# Minibinder variants against a Phytophthora protein

The target is the reverse transcriptase zinc-binding domain-containing protein from Phytophthora.

Target sequence: MQERGCPQLRIHSTLALYISLRRCLIPVVHDVMLRLLFGDLIVGSRLYFLKALNPTVQQCVRESCVAIETLEHCFFSCPGLNDMWQSLWARWSKAFHAVLSWRLLLFPQPRDIKADWKQQHKTILLLCRVHTAIVFHATWRLRNNIHFEEAATQQPSTQGLMSSFRRHCQYMFQHSEELKLDGDAINSVLQRLGFDTPKPISLPQQGCRIWIPRP

Starting binder sequence: MSEAEKAHLRLLEALERAGATPEALAFPDRIMAAFMKDPDGAEEYLRFVARYAPFLVRYFRRLARQ

Folding the sequences together gives this model.
Amino acid sequence: MQERGCPQLRIHSTLALYISLRRCLIPVVHDVMLRLLFGDLIVGSRLYFLKALNPTVQQCVRESCVAIETLEHCFFSCPGLNDMWQSLWARWSKAFHAVLSWRLLLFPQPRDIKADWKQQHKTILLLCRVHTAIVFHATWRLRNNIHFEEAATQQPSTQGLMSSFRRHCQYMFQHSEELKLDGDAINSVLQRLGFDTPKPISLPQQGCRIWIPRP
Amino acid sequence: MSEAEKAHLRLLEALERAGATPEALAFPDRIMAAFMKDPDGAEEYLRFVARYAPFLVRYFRRLARQ
């Protein structure tokens, strides 16, 4: 069967890209991102069979929210996440002309990037995907802690998210040859967007060795 | 015994170990019964259990602590 506009091929290319990111992401962060893309995460909208036990089981876990917890609501469109996403997108909007959307977070494309950034598009896409995956993982952890009644906070720490992104960027810069990444482009994009830039490491720094898998 | 029935019994055992009351254990039986109304229900129930069993164990453990 000949498929023009190969949606299936485009999906496979996107998933292959995220699989290739496994060396750039802490394993638990990568795992959540992949499960999100496959639709494997058990969000409230999938819990229809529990309504007899808990009439509100499908609702968002966040305080004062009554929306059905779809995947998009859980990770993006919930009003409780507005400040977090606005903070993240304040920097990334410098490179992207596209409006922040669920599609953009899942499937950013070279054509979403402003013309004066196009020479660095591969690095911009990489770093944006890494940053997004970090936020998705932290959001999922907190959502589960709330859902199973183990957490008091309603959103991930902005400082913690930025610290995790900085550590990931440091690792990618330090190992750029092995990972086949352009370390100079990483530095340049981070600087142009206003993020902390990686530094050469003469002593162990926080983050650079945290990617050793736990036994 | 069918594969669906074996999976169901393992689920009930796991929920009982998590602290599910006898009343709560009737709930998975109702779910399986609903699936079995369809000709493909056994296969669909196997997929349901494979996907949701770890979640259900954690969820019923939460309920038992209330």
């Amino acid at each position: 069967m000949q498929e023009r506009g190969c949606p299936q091929l485009r999906i496979h290319s996107t998933l292959a890209l995220y699989i290739s990111l496994r060396r750039c992401l802490i394993p638990v962060v990568h795992d959540v991102m992949l499960r999100l893309l496959f639709g494997d995460l058990i969000v409230g909208s999938r819990l229809y069979f529990l309504k007899a036990l808990n009439p509100t089981v499908q609702q968002c876990v966040r305080e004062s929210c009554v929306a059905i917890e779809t995947l998009e609501h859980c990770f993006f469109s919930c009003p409780g996440l507005n400040d977090m996403w606005q903070s993240l997108w304040a920097r990334w909007s410098k490179a992207f002309h596209a409006v922040l959307s669920w599609r953009l977070l899942l499937f950013p494309q070279p054509r979403d990037i402003k013309a004066d950034w196009k020479q660095q598009h591969k690095t911009i896409l990489l770093l944006c995907r890494v940053h997004t995956a970090i936020v998705f993982h932290a959001t999922w952890r907190l959502r589960n802690n709330i859902h199973f009644e183990e957490a008091a906070t309603q959103q991930p720490s902005t400082q913690g998210l930025m610290s995790s992104f900085r550590r990931h960027c440091q690792y990618m810069f330090q190992h750029s040859e092995e990972l086949k990444l352009d370390g100079d482009a990483i530095n340049s994009v981070l600087q142009r967007l206003g993020f902390d830039t990686p530094k050469p490491i003469s002593l162990p720094q926080q983050g650079c060795r945290i990617w050793i898998p736990r036994p | 015994m069918s594969e669906a029935e074996k999976a169901h019994l393992r689920l009930l055992e796991a929920l009982e170990r998590a602290g599910a009351t006898p009343e709560a254990l009737a709930f998975p039986d109702r779910i399986m019964a609903a699936f079995m109304k369809d000709p493909d229900g056994a296969e669909e129930y196997l997929r349901f259990v494979a996907r949701y069993a770890p979640f259900l164990v954690r969820y019923f453990r939460r309920l038992a602590r209330q």

All structures and binding outcomes described here are computed predictions, not measurements.

## 1. Y52->V

The binder mutation Y52->V gives a large predicted loss against the starting design, which is the reference until a variant improves on it. On helix 3, Y52 lies against target I42 and F49 and hydrogen bonds to target R46. With valine, the binder cannot be placed reliably, probably because so short a side chain cannot cover this hydrophobic surface.

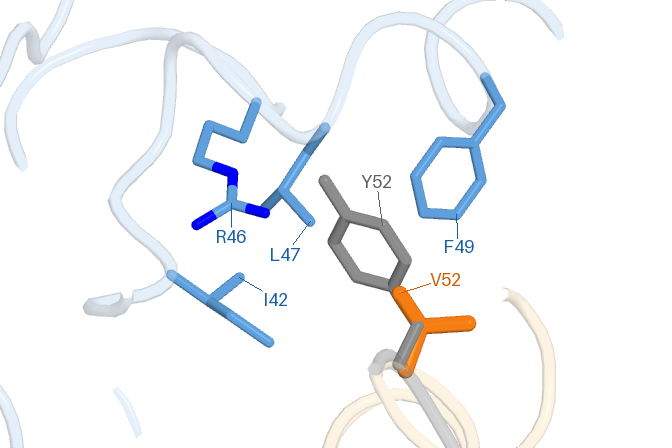
Y52->V beside target I42, R46, L47 and F49, with the old side chain in gray, the new one in orange and target residues in blue. These views use one predicted model apiece and draw its polar contacts as dashes; the text goes by what most predictions agree on, which may be fewer bonds.

## 2. R58->W

With R58->W, the modelled interface deteriorates sharply. R58, also on helix 3, rests against target F148 and forms a salt bridge with target E150. Tryptophan replaces a flexible, charged side chain with a bulky neutral ring system. Either shape or charge could matter, as the variant has no dependable pose to inspect.

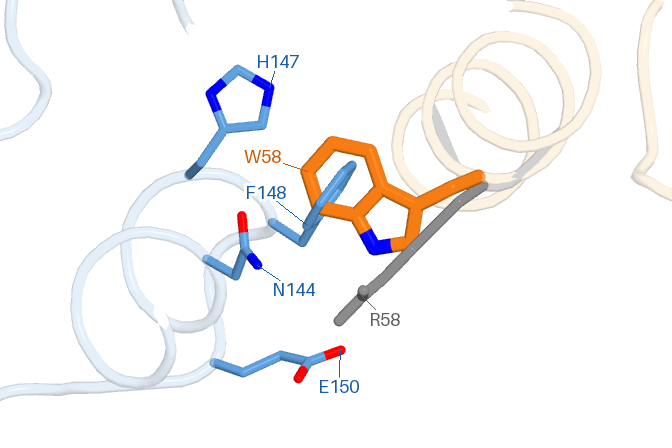
R58->W overlaid on the reference pose, with target N144, H147, F148 and E150.

## 3. F48->L

F48->L is predicted to be strongly deleterious. In the reference, F48 on helix 3 contacts target F49; with leucine, the binding mode becomes uncertain. Hydrophobicity alone seems insufficient here, and the reach or flat face of the ring may be needed.

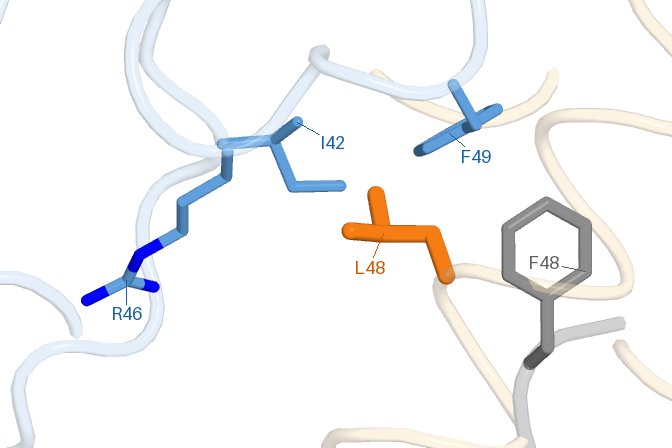
F48->L near target I42, R46 and F49.

## 4. A24->D/F55->Y

The A24->D/F55->Y variant is predicted to bind far more weakly. A24 on helix 2 has no persistent target contact, while F55 on helix 3 sits among target I42, L47, L50 and F148. No convincing pose emerges, and this variant alone cannot separate the effect of the new charge from that of the new hydroxyl.

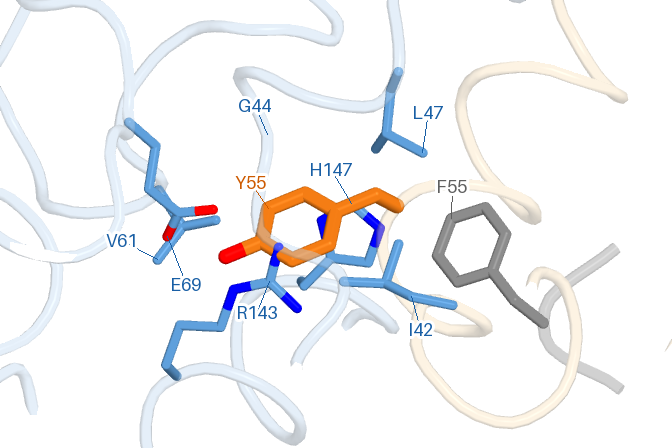
F55->Y overlaid on the reference pose, with target I42, G44, L47, V61, E69, R143 and H147.

## 5. R58->I

R58->I brings a predicted loss. Isoleucine is short, branched and neutral, so it cannot reproduce arginine's salt bridge to target E150 and may fit poorly against target F148. The binder's placement is too uncertain to confirm this.

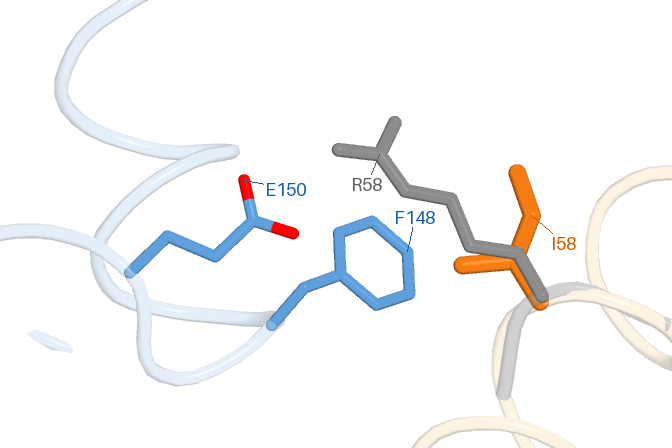
R58->I overlaid on the reference pose, with target F148 and E150.

## 6. R62->N

R62->N is predicted to be deleterious. Near the end of helix 3, R62 hydrogen bonds to the backbone of target H147, lies along target F148 and E149, and forms a salt bridge with the latter. Asparagine keeps only the F148 contact, suggesting that the polar interactions need arginine's length and charge.

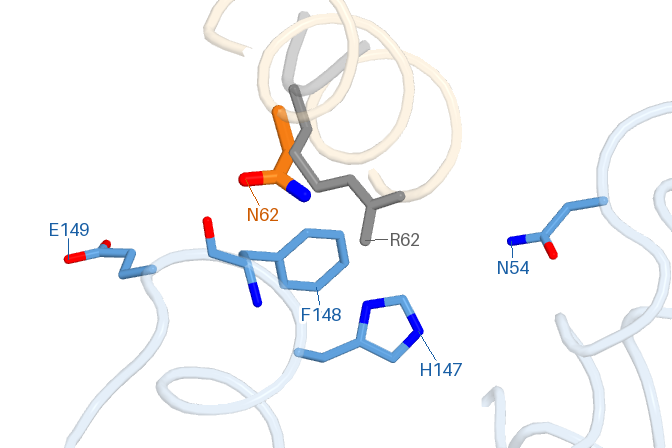
R62->N near target N54, H147, F148 and E149.

## 7. F55->Y

With F55->Y alone, the modelled interface improves, and this variant becomes the reference. Tyrosine retains the ring's contacts with target I42, L47, L50 and F148, and also touches and hydrogen bonds to target H147. The hydroxyl appears to suit a hydrophobic site with a polar partner at its edge. This points to A24->D as the liability in variant 4, at least alongside Y55.

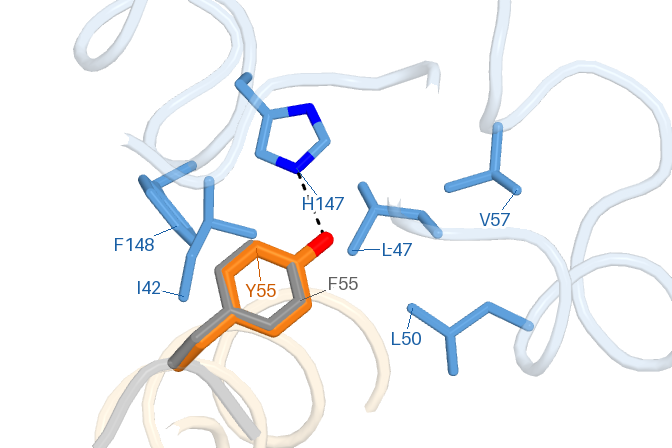
F55->Y among target I42, L47, L50, V57, H147 and F148.

## 8. R58->Y

R58->Y produces a large predicted loss. In this reference, R58 contacts target F148 without a steady salt bridge, yet tyrosine still leaves the complex poorly defined. A broken salt bridge therefore cannot explain every loss here. The tryptophan, isoleucine and tyrosine results together suggest a preference for a flexible, positive side chain near the acidic target E149 and E150.

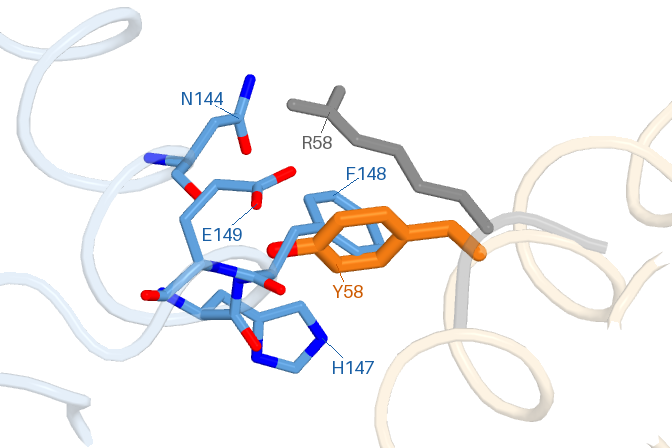
R58->Y overlaid on the reference pose, with target N144, H147, F148 and E149.

## 9. F27->L/P28->F

The F27->L/P28->F variant is predicted to bind more tightly and becomes the reference, with Y55 retained. On helix 2, F27 touches target L50 and L53, whereas L27 keeps only L53. P28 has no lasting target contact, but F28 reaches target F49 and L50.

Elsewhere, binder I31 gains target F49, binder L56 gains target F49 and L50, and binder Y55 loses target L50. Fuller coverage of this hydrophobic patch is a plausible cause, and removing a proline may also steady the helix. Neither mutation can be credited separately.

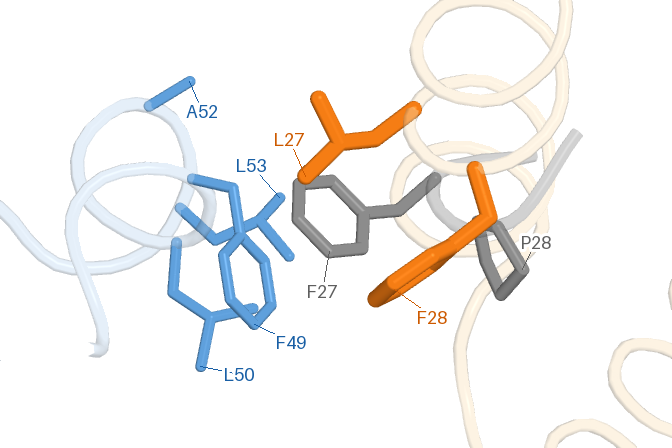
F27->L/P28->F beside target F49, L50, A52 and L53.

## 10. L27->F/F60->W

The modelled interface deteriorates greatly with L27->F/F60->W. L27 on helix 2 and F60 on helix 3 both meet target L53, and enlarging them together leaves no trustworthy pose. Crowding is possible, although the individual effects are unresolved.

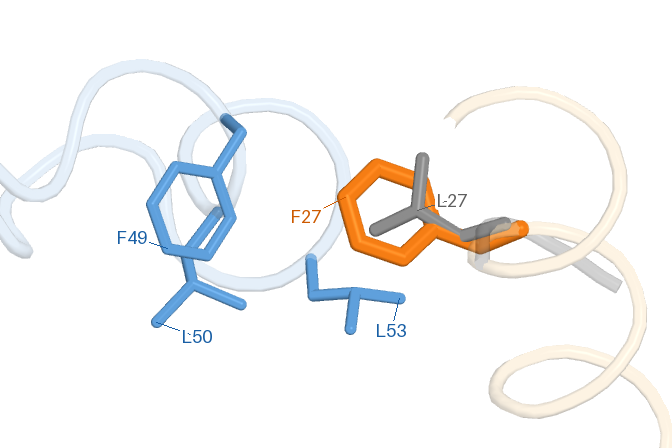
L27->F overlaid on the reference pose, with target F49, L50 and L53.

## 11. L56->I

L56->I is predicted to be highly deleterious. L56 on helix 3 lies against target F49 and L50, but the binder shifts and I56 meets target F38 instead. The salt bridges from binder R58 to target E149 and from binder R62 to target E150 disappear, as does the hydrogen bond from binder R65 to the target F148 backbone. The two side chains are the same size, so branching closer to the backbone probably disturbs the fit.

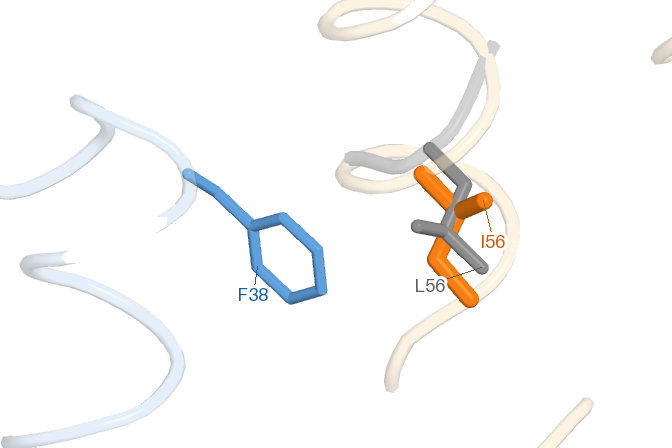
L56->I near target F38, with the reference binder superimposed on the variant's pose.

## 12. Y55->N

A large predicted loss follows Y55->N. Tyrosine contacts target I42, L47, H147 and F148 and hydrogen bonds to H147. The variant adopts another pose, in which N55 touches target F38 and hydrogen bonds to target D40. A small polar group apparently cannot hold the original site without the ring.

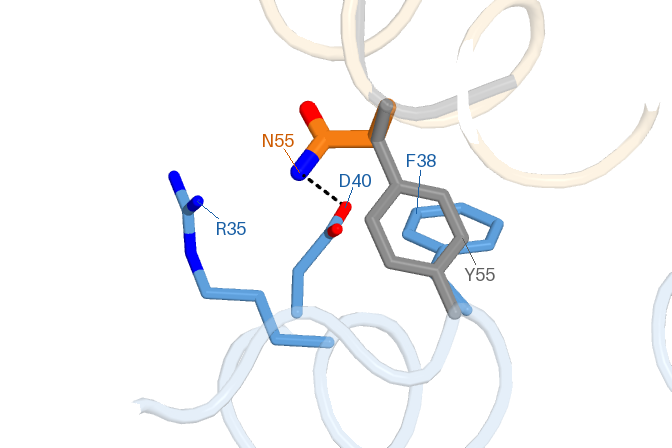
Y55->N near target R35, F38 and D40, with the reference binder superimposed on the variant's pose.

## 13. A24->L/Y55->F

With A24->L/Y55->F, the binder is predicted to bind much more weakly. Position 24 only grazes target L53 with either side chain. F55 keeps target I42, L47 and F148 but loses the contact and hydrogen bond with target H147. Binder R58 also loses its salt bridge to target E149 and binder Y59 leaves target V57, while binder F60 gains target L50. This agrees with the value of the hydroxyl in variant 7, though L24 may contribute to the loss.

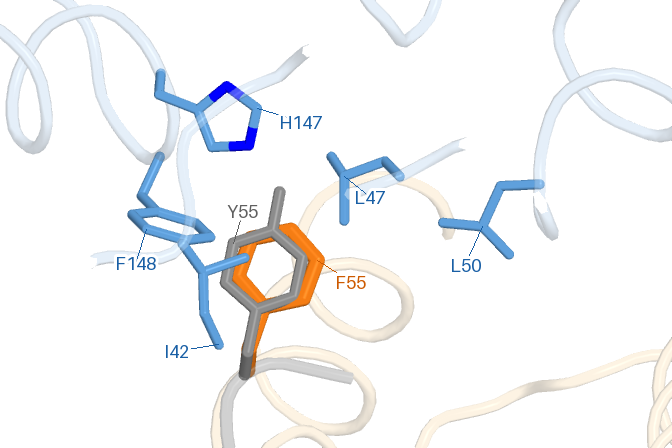
Y55->F among target I42, L47, L50, H147 and F148.

## 14. F35->L

F35->L is predicted to be roughly neutral and is not carried forward. Neither side chain at this helix 2 position engages the target consistently, which may explain the tolerance. Binder F28 loses its contact with target L50 at no evident cost.

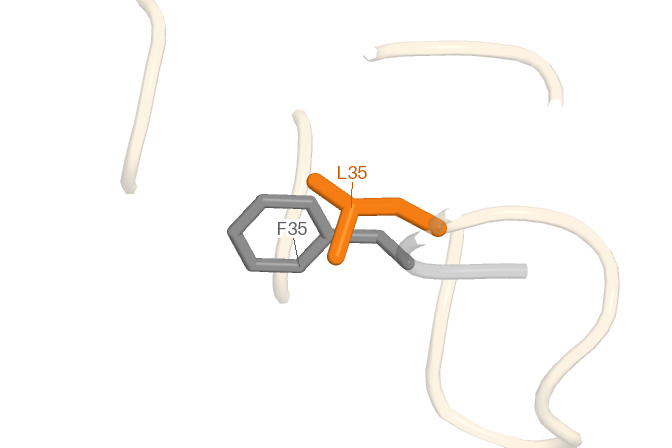
F35->L, with no target residue near enough to draw.

## 15. E23->L/Y59->F

E23->L/Y59->F causes a large predicted loss. In the reference, E23 on helix 2 touches target L53, while Y59 on helix 3 contacts target L50 and V57 and hydrogen bonds to target N54. The variant docks differently, with L23 against target L9 and F59 against target I11, L15 and F38. Removing polar groups may make the original placement less specific, but the effect cannot be assigned to either mutation.

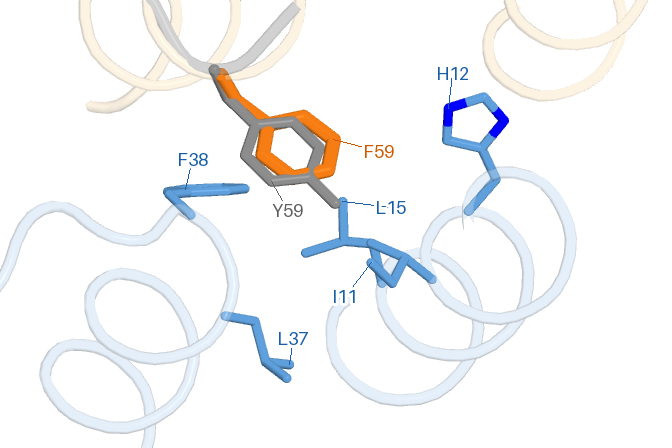
Y59->F near target I11, H12, L15, L37 and F38, with the reference binder superimposed on the variant's pose.

## 16. F28->N

The modelled interface deteriorates severely with F28->N. Phenylalanine covers target F49 and L50, whereas asparagine makes no stable target contact, and binder L56 also loses target F49. A new hydrogen bond from binder R51 to the target G39 backbone and a contact between binder F60 and target L50 do not compensate. Position 28 seems to need hydrophobic bulk, beyond simply being free of proline.

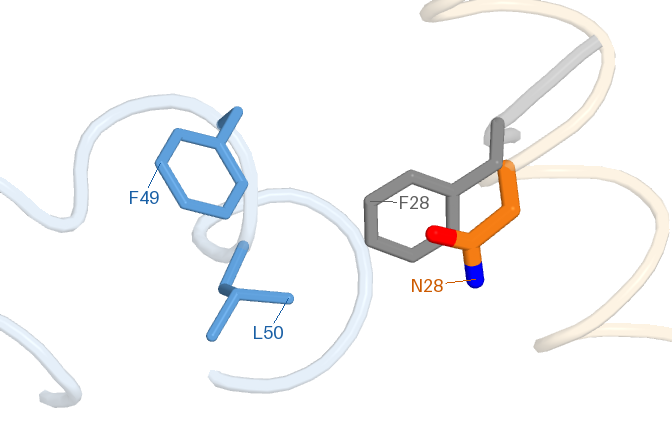
F28->N beside target F49 and L50.

## 17. Y52->L/Y55->I

Y52->L/Y55->I is predicted to weaken binding greatly. Both tyrosines meet target I42, with Y52 also reaching target F49 and Y55 reaching target L47, H147 and F148. The variant takes a different pose, placing L52 against target Y18 and L34, and I55 against target R35, F38 and D40. The effects are not separable, but variants 1 and 12 also suggest that each position needs its ring.

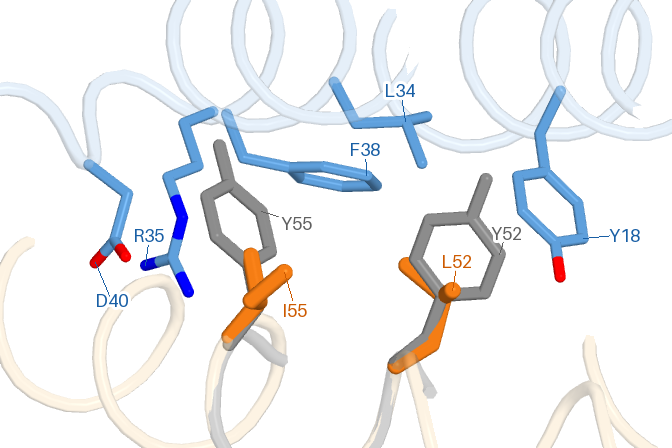
Y52->L/Y55->I near target Y18, L34, R35, F38 and D40, with the reference binder superimposed on the variant's pose.

## Final design and target preferences

Variant 9 is the best design overall. It carries F27->L/P28->F/F55->Y relative to the start, with a large predicted gain and a confidently modelled interface.

Final binder sequence: MSEAEKAHLRLLEALERAGATPEALALFDRIMAAFMKDPDGAEEYLRFVARYAPYLVRYFRRLARQ

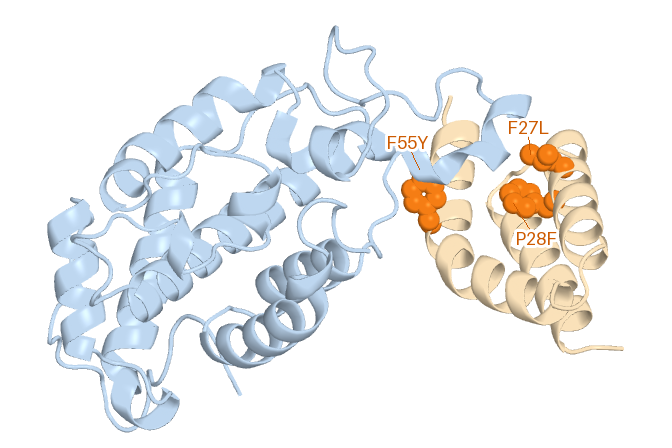
The final complex, with the target in pale blue, the binder in pale orange and side chains that differ from the start as orange spheres.

The predictions favor close hydrophobic coverage of target I42, L47, F49, L50 and L53. Binder helix 3 supplies most of it through aromatic F48, Y52, Y55, Y59 and F60, together with leucine at 56. Helix 2 adds L27, F28 and I31, with a large hydrophobic side chain favored at 28. At the edges of the patch, the binder's Y55 and Y59 hydrogen bond to target H147 and N54, respectively; only the Y55 hydroxyl has its benefit isolated.

Beside target F148, E149 and E150, the predictions favor arginine at binder positions 58 and 62. In the final model, R58 pairs with target E149 and R62 with target E150. Binder R65 and Q66 extend this polar network and binder R51 pairs with target D40, though these positions are untested.

The predictions argue against removing the rings at binder positions 28, 48, 52 and 55, placing isoleucine at 56, or putting neutral residues at 58 and 62. Aspartate at 24, enlarging 27 and 60 together, and removing the polar groups at 23 and 59 together also look unfavorable, on the evidence of paired mutations.